Q: The target is a MmcQ/YjbR family DNA-binding protein from Rhodobacterales.

Target sequence: MGNTANNNGVRYVHGATIAHFLTLPRLEIKSAPRKPTSMSRDFVNQICATFPNAEVNDPWGGGHDAWKIGEKMFACIGSVGNGVSVKCADVETAQMLIECGQAVRAPYFHKSWIRIPFETLDDDFLKQRLEISYSLVRAGLTKKLQATLGVWP

Starting minibinder: NTVELDVNKVPMDDGPEKLMAIYSAIQKLGKKVEKEGKKKPAKETLIIPMEPEFVEEGPLEFGRARLKNVEVEAKAIGKNTLEIDLTYKKQ

This is the structural model for those sequences.
Amino acid sequence: MGNTANNNGVRYVHGATIAHFLTLPRLEIKSAPRKPTSMSRDFVNQICATFPNAEVNDPWGGGHDAWKIGEKMFACIGSVGNGVSVKCADVETAQMLIECGQAVRAPYFHKSWIRIPFETLDDDFLKQRLEISYSLVRAGLTKKLQATLGVWP
Amino acid sequence: NTVELDVNKVPMDDGPEKLMAIYSAIQKLGKKVEKEGKKKPAKETLIIPMEPEFVEEGPLEFGRARLKNVEVEAKAIGKNTLEIDLTYKKQ
Repeated sequence: MGNTANNNGVRYVHGATIAHFLTLPRLEIKSAPRKPTSMSRDFVNQICATFPNAEVNDPWGGGHDAWKIGEKMFACIGSVGNGVSVKCADVETAQMLIECGQAVRAPYFHKSWIRIPFETLDDDFLKQRLEISYSLVRAGLTKKLQATLGVWP
Repeated sequence: NTVELDVNKVPMDDGPEKLMAIYSAIQKLGKKVEKEGKKKPAKETLIIPMEPEFVEEGPLEFGRARLKNVEVEAKAIGKNTLEIDLTYKKQ
């Protein structure tokens, strides 16, 4: 019964060889699913719903999420649901964001608006621009109307 | 029949006034087509002299408008015209 003497850690060395082979870093091809654009739509709507007195509707029956404060639009998700249009402080800011590749022109809006495609998958940028747009549009309301709104920021 | 909307005459504040004007025209003509279509084949064409702005859903987004018994189709005609066709189609 001496055959078990050959088993004196040689297989443990084989286990170490396997562990060495298994511990080599393989770059996982980052095929992990990117966030679907439907989740970005939900994220935008979730953020907008936290803004004091913000309301959403679909004013044209096309499947839009049109977010408003005091009857003025501050964000609009189109019927395809793969981007959101928001107001910038001025045309120059919108132009700069487009030129740096963070946004595209918001079609059929004033030139101070940008469209953020959800494929960029930058939730911090989305949240920041939504807050800025809400703040700008709210600040443009009458002083009397603003006084009736919840605290912001 | 053909109706023209000149979006350059829409007063632009710093918001979505051009977009709202286009959708308002679509809804108004859609109601006309739906009403007439109950009696006889009905179609209206909305012509908008403008360079159509294209992101993925730009002009084609207008074709996604959901109107009762009206099919909406949006087309770019050359470089300078957006055409929106509204056709009665019982659903």

A: All structures and binding outcomes here are predictions, with no experimental measurements behind them.

Q: The first trial is E53L, in the binder's second helix. What does that glutamate do?

A: Glu53 forms a salt bridge with target Arg105, rests against Pro107 and Tyr108, and hydrogen-bonds with Tyr108. The edit is predicted to weaken binding greatly. No reliable pose emerges, but a plausible cause is that leucine cannot pair with arginine's positive charge. The starting design remains the reference, the best so far, on which each trial builds.

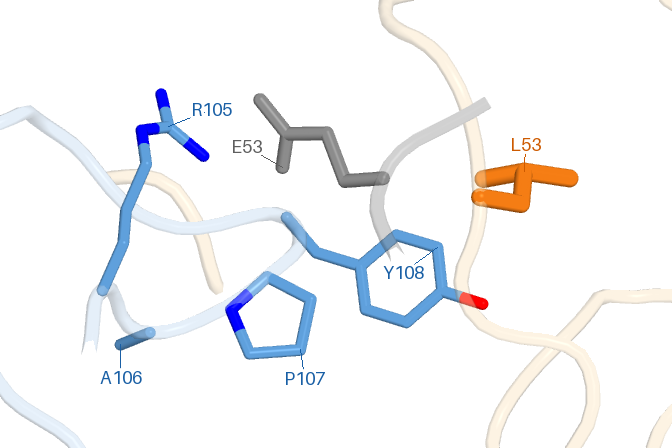
E53L, with the old side chain gray, the new one orange, and target Arg105, Pro107 and Tyr108 blue. The close-ups each come from a single predicted structure, whose polar contacts are dashed; only those that persist from model to model count as bonds in the text.

Q: What about L60E, in the same helix?

A: Binder Leu60 has no consistent target contact. Predicted binding is improved, and this becomes the reference. Glu60 only grazes target Ser79 and Val80. Meanwhile, binder Phe54 gains contacts with target Arg105, Pro107 and Tyr108, partly replacing those of binder Glu53, so the benefit may come from how the helix settles.

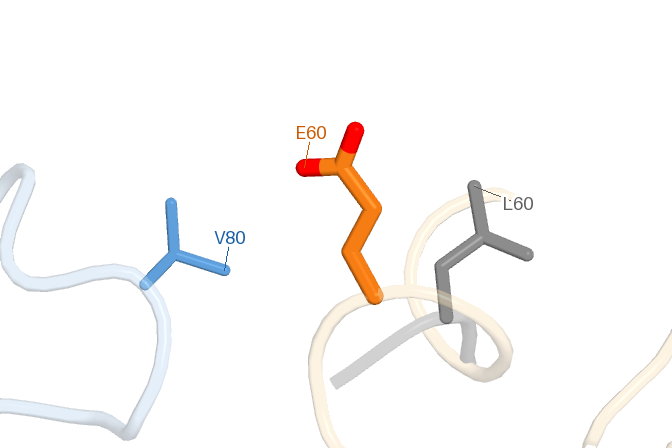
L60E beside target Val80.

Q: How does D14A+F62V fare?

A: Binder Asp14, in a loop, touches target His110, forms a salt bridge with Lys87 and bonds to Trp113 through its backbone. Binder Phe62, in the second helix, lies against target Tyr108. The pair scores far below the reference and cannot be placed with confidence. Losing the charge, the aromatic ring or both could be responsible.

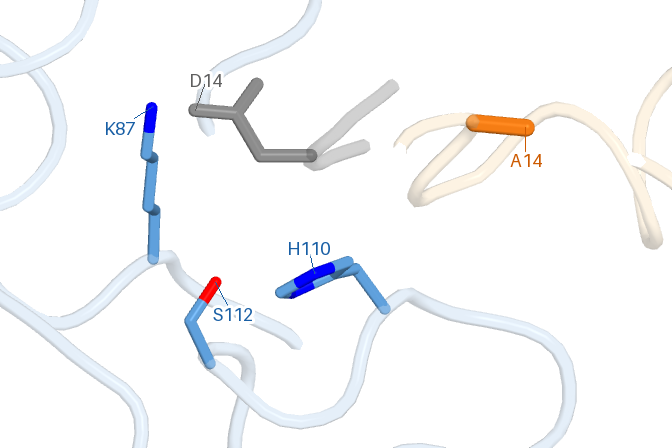
D14A overlaid on the earlier design's pose, with target Lys87, His110 and Ser112.

Q: And D13H+L19F+F62H?

A: The binder's loop residue Asp13 pairs with target Lys72. Its Leu19, in the first helix, nestles against target Trp60, Tyr108 and Phe109, sharing Tyr108 with binder Phe62. The variant is predicted to bind worse. His13 loses the salt bridge, and His62 leaves the tyrosine to brush target His64. Phe19 keeps leucine's contacts and adds target Cys76, which apparently does not make up for the losses.

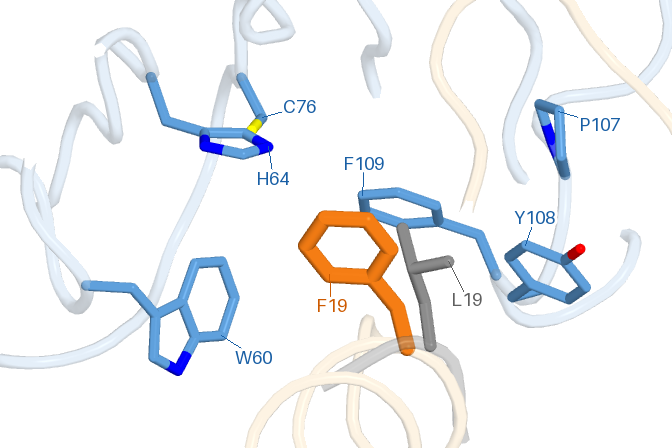
L19F, with the old binder overlaid on the new pose, among target Trp60, Cys76, Tyr108 and Phe109.

Q: What happens with G15F, in the loop before the first helix?

A: Binder Gly15 shares a backbone-to-backbone hydrogen bond with target His110. Predicted binding is sharply reduced, and the pose becomes uncertain. Glycine lets two backbones approach closely and tolerates unusual turns, so a bulky ring probably crowds the site or distorts the loop.

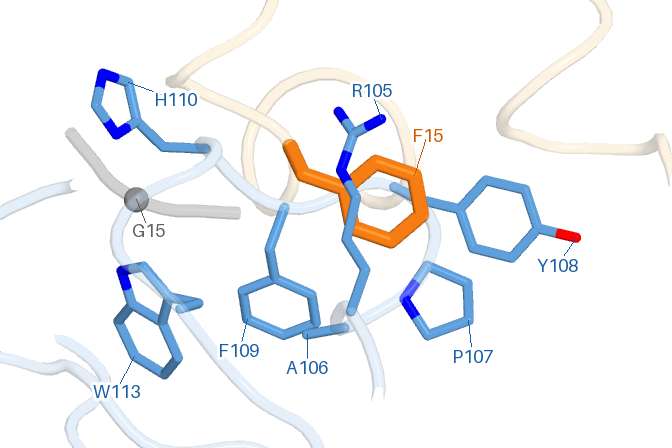
G15F overlaid on the earlier design's pose, near target Phe109, His110 and Trp113.

Q: What does E61L do in the second helix?

A: Binder Glu61 hydrogen-bonds to target His64 and, through its backbone, to Ser79. The edit is predicted to impair binding severely. Leu61 trades those bonds for contact with target Tyr108. Binder Leu19 also loses its backbone bond to that tyrosine, and binder Glu57 its salt bridge with target Arg115. The glutamate's polar bonds seem to position neighboring parts of the interface.

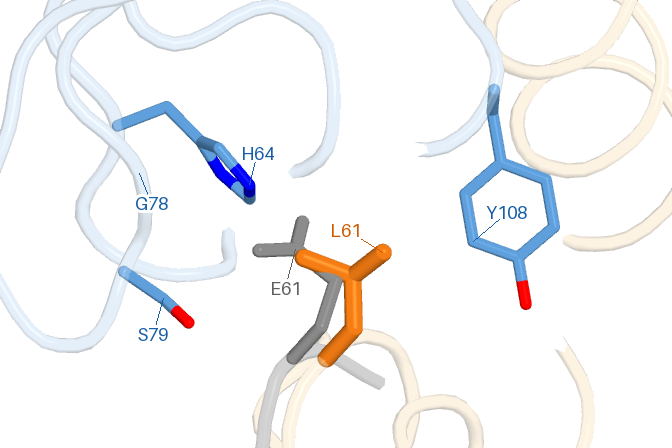
E61L with target His64, Ser79 and Tyr108.

Q: How about D14P+E53F+F62R?

A: Binder Asp14 engages target Lys87, His110 and Trp113, while Glu53 pairs with target Arg105 and Phe62 meets target Tyr108. This combination is predicted to bind far worse, with no dependable pose to inspect. It removes the acids from both salt bridges and replaces a nonpolar ring with a charge. That agrees with E53L, although no single edit can be blamed.

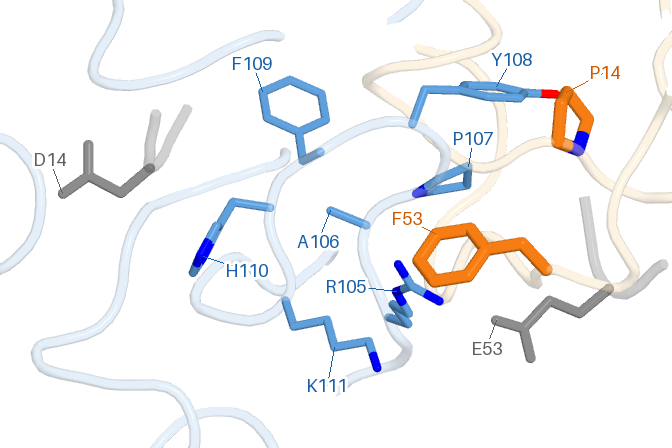
D14P+E53F overlaid on the earlier design's pose, with target Arg105, Tyr108 and His110.

Q: M12E+R64K changes two loop residues. What follows?

A: Binder Met12 touches target His110, and binder Arg64 touches target Ser79. The pair is predicted to strengthen binding and is carried forward. Both contacts persist, and binder Lys64 and Glu61 each gain a hydrogen bond to the backbone of target Ser79. Binder Met20 also picks up target Trp60. The added bonds may explain the gain, but the edits' contributions cannot be separated.

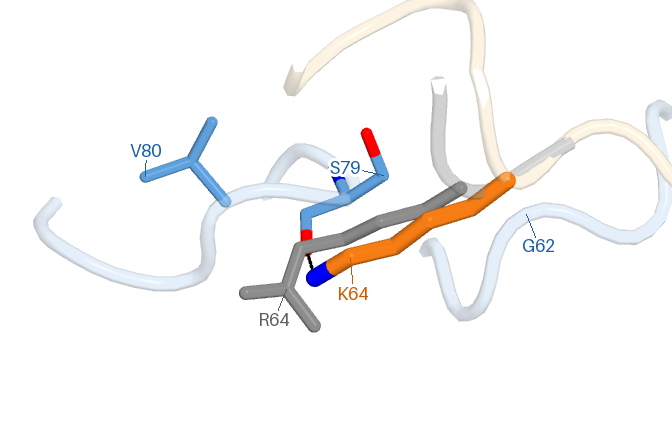
R64K near target Gly62, Ser79 and Val80.

Q: What comes of Q27K+E44P?

A: Binder Gln27, in the first helix, hydrogen-bonds to the backbone of target Pro59. Glu44, in the binder's second strand, has no lasting target contact. Predicted binding is essentially unchanged, so the reference stays. Neither new residue holds a contact with the target, which suggests the glutamine's bond is dispensable.

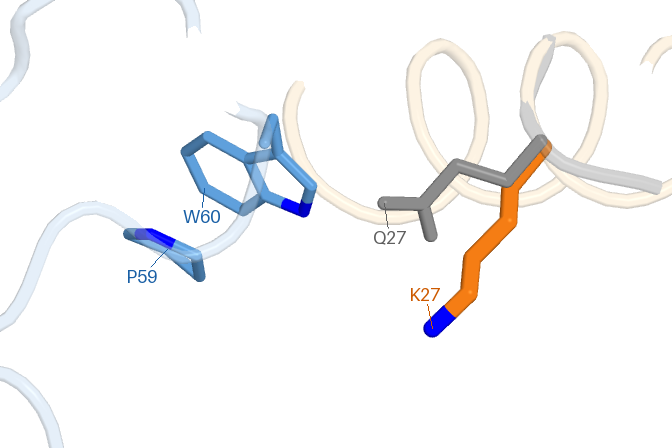
Q27K with target Pro59 and Trp60.

Q: And A25K, also in the first helix?

A: Binder Ala25 makes no regular contact with the target. The variant scores about level with the reference and is not kept. Lys25 finds no partner on the target either, which probably explains why its extra length and charge are tolerated.

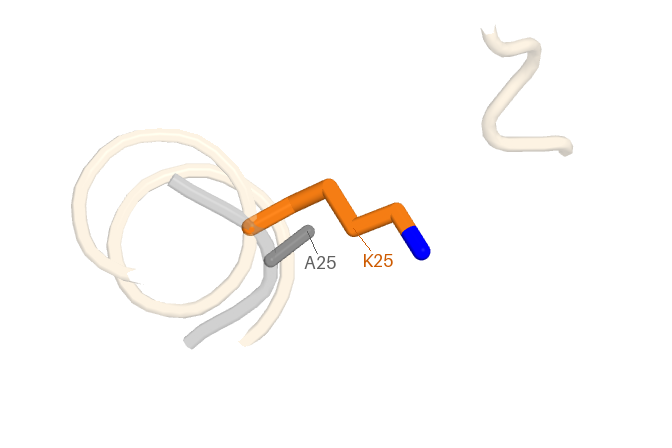
A25K, with no target residue close enough to draw.

Q: F54H+F62Y swaps one ring for another at two positions in the second helix. How does it do?

A: Binder Phe54 lies across target Arg105, Pro107 and Tyr108, and binder Phe62 also meets Tyr108. The swaps are predicted to weaken binding greatly. Both new rings still reach the tyrosine, but His54 loses target Arg105, and binder Lys64 loses its bond to target Ser79. More polar rings may suit this patch poorly, though either edit could dominate.

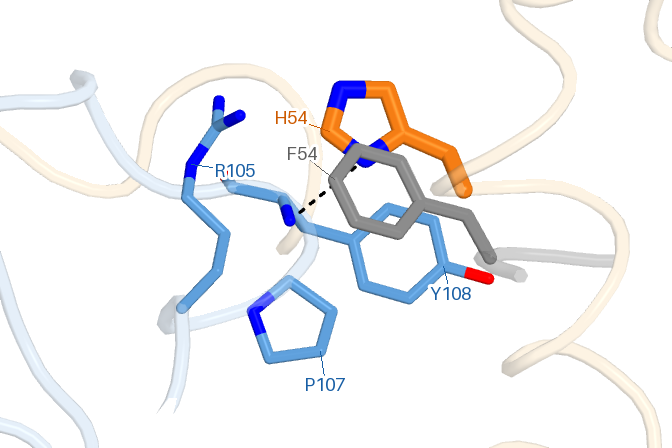
F54H against target Arg105, Pro107 and Tyr108.

Q: What about D14Q+F54Y+E57V?

A: Binder Asp14 pairs with target Lys87, and Phe54 covers the patch just described. Glu57, in the binder's second helix, touches target Val80 and Pro107 and pairs with Arg115. The variant scores far below the reference, and its pose shifts. Gln14 keeps backbone bonds and Val57 keeps target Pro107, but neither can form a salt bridge. Tyr54 hydrogen-bonds to target Arg105, which loses its bridge to binder Glu51. Lost charge pairing is a likely cost.

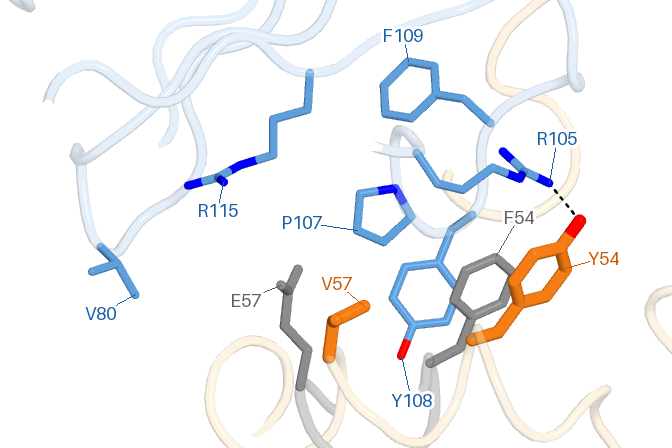
F54Y+E57V with target Val80, Arg105, Pro107 and Arg115.

Q: How does L19F+G58R+A65S compare?

A: Binder Leu19 sits among target Trp60, Tyr108 and Phe109. Gly58, in the binder's second helix, bonds to that tyrosine through its backbone, and the loop residue Ala65 skims target Trp60 and Gly61. Predicted binding is greatly reduced. Phe19 again adds target Cys76 and Ser65 remains peripheral, but Arg58 loses the backbone bond. Binder Glu57 and Glu61 lose their bonds to target Arg115 and His64, respectively. Added bulk may be displacing the second helix.

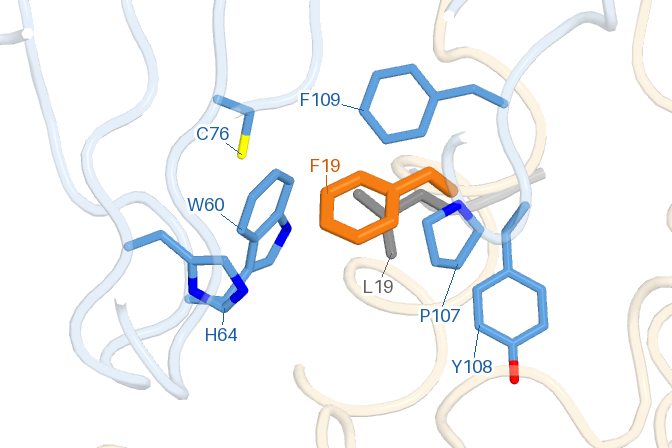
L19F among target Trp60, Cys76, Tyr108 and Phe109.

Q: What is the effect of P16Q+Y23A+K64N?

A: The binder's loop residue Pro16 rests on target Met73 and Phe109. Its Tyr23, in the first helix, contacts target Trp60 and hydrogen-bonds to His64, while its Lys64 bonds to target Ser79. The set is predicted to impair binding heavily. Gln16 adds a bond to the backbone of target Met73, but Ala23 no longer reaches target His64, and Asn64 makes only glancing contacts. Losing the tyrosine and lysine interactions may outweigh the new bond, and the loop may miss proline's rigidity.

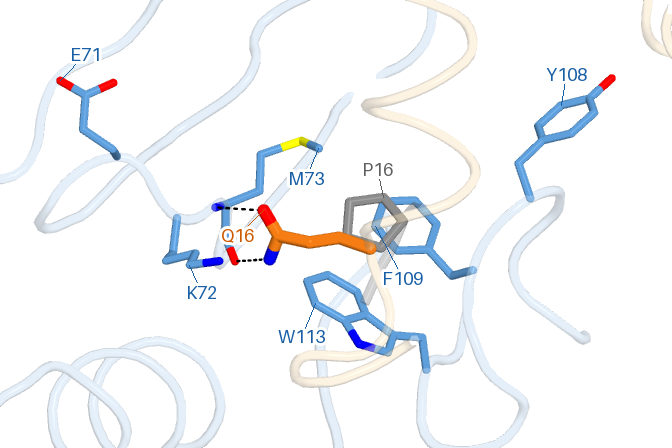
P16Q near target Lys72, Met73 and Phe109.

Q: What does L19K do on its own?

A: Binder Leu19 contacts the rings of target Trp60, Tyr108 and Phe109. With lysine, the design is predicted to bind worse. Lys19 retains those contacts and the backbone bond to Tyr108, while binder Glu57 loses target Pro107. Lysine's carbon chain can imitate leucine's packing, but placing its charge in a largely nonpolar site probably carries a penalty.

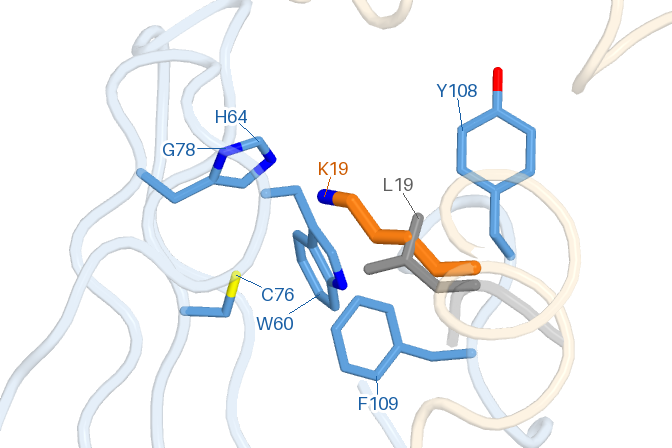
L19K among target Trp60, Tyr108 and Phe109.

Q: And K9E+M20E+P49Y?

A: In the binder, Lys9 lies in a loop and Pro49 in the second strand, neither in sustained contact with the target. Met20, in the first helix, leans on target Trp60. Together the edits are predicted to improve binding greatly, giving a new reference. Glu20 still touches Trp60, while Glu9 and Tyr49 remain off the interface. Binder Ile22 gains target Tyr108, and binder Asp14 exchanges packing on target His110 for a hydrogen bond while losing target Lys87. These contacts do not explain so large a gain; a more negative charge or an effect on the fold might contribute.

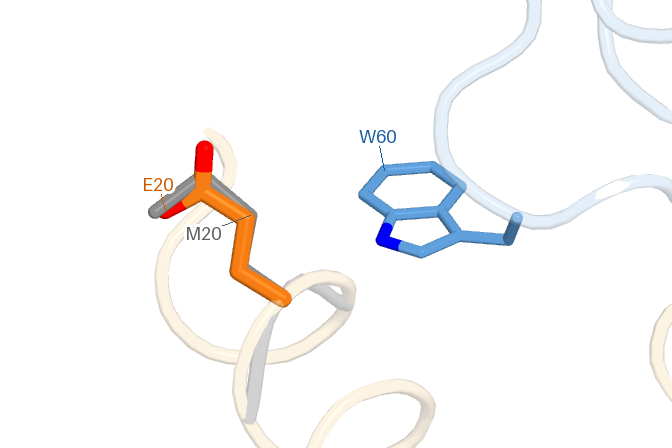
M20E beside target Trp60.

Q: What happens with L19V+F62R?

A: Binder Leu19 and Phe62 both press against target Tyr108, with the leucine also reaching Trp60 and Phe109. The pair scores far below the reference and yields no trustworthy pose. Valine is shorter and less suited to helices, and arginine puts a charge where a ring was, so either could disrupt the packing.

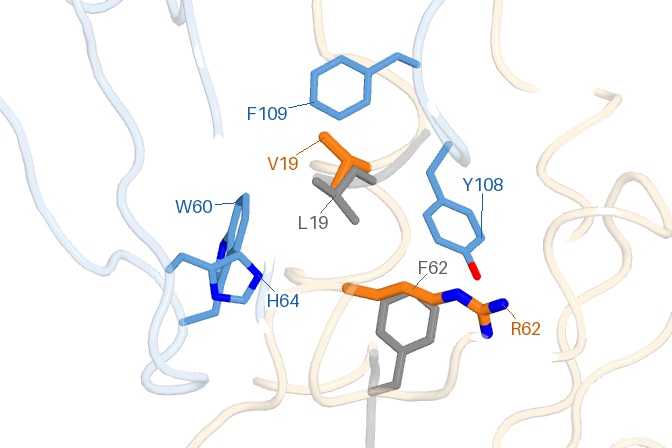
L19V+F62R overlaid on the earlier design's pose, with target Trp60, His64, Tyr108 and Phe109.

Q: Which design is best overall?

A: The one carrying L60E, M12E+R64K and K9E+M20E+P49Y. It is predicted to bind far better than the start, with a confidently modelled interface.

Its sequence: NTVELDVNEVPEDDGPEKLEAIYSAIQKLGKKVEKEGKKKPAKETLIIYMEPEFVEEGPEEFGKARLKNVEVEAKAIGKNTLEIDLTYKKQ

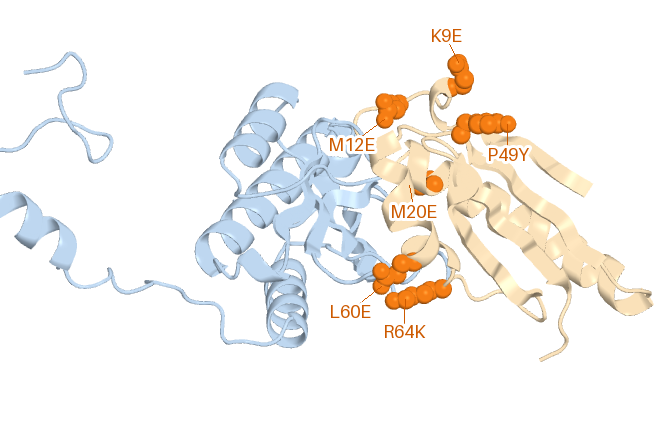
The final complex, with the target pale blue, the binder pale orange and side chains that differ from the start as orange spheres.

Q: What does this target want from a binder?

A: The predictions favor nonpolar packing around target Trp60, Tyr108 and Phe109, supplied by binder Leu19, Ile22, Tyr23, Phe54 and Phe62. Leucine is preferred over lysine at position 19; the case for keeping the three aromatic residues rests on combined edits.

Around that core, they favor acidic side chains: binder Glu53 for target Arg105, Glu61 for target His64 and Ser79, and probably Glu57 for target Arg115. They also favor glycine at binder position 15, against the backbone of target His110, while binder Lys64 offers a hydrogen bond to target Ser79.

Every improvement adds negative charge, although only L60E does so as a lone edit. The predictions argue against replacing interface glutamates with hydrophobic residues, adding bulk at close backbone contacts, and putting positive charge into the aromatic patch.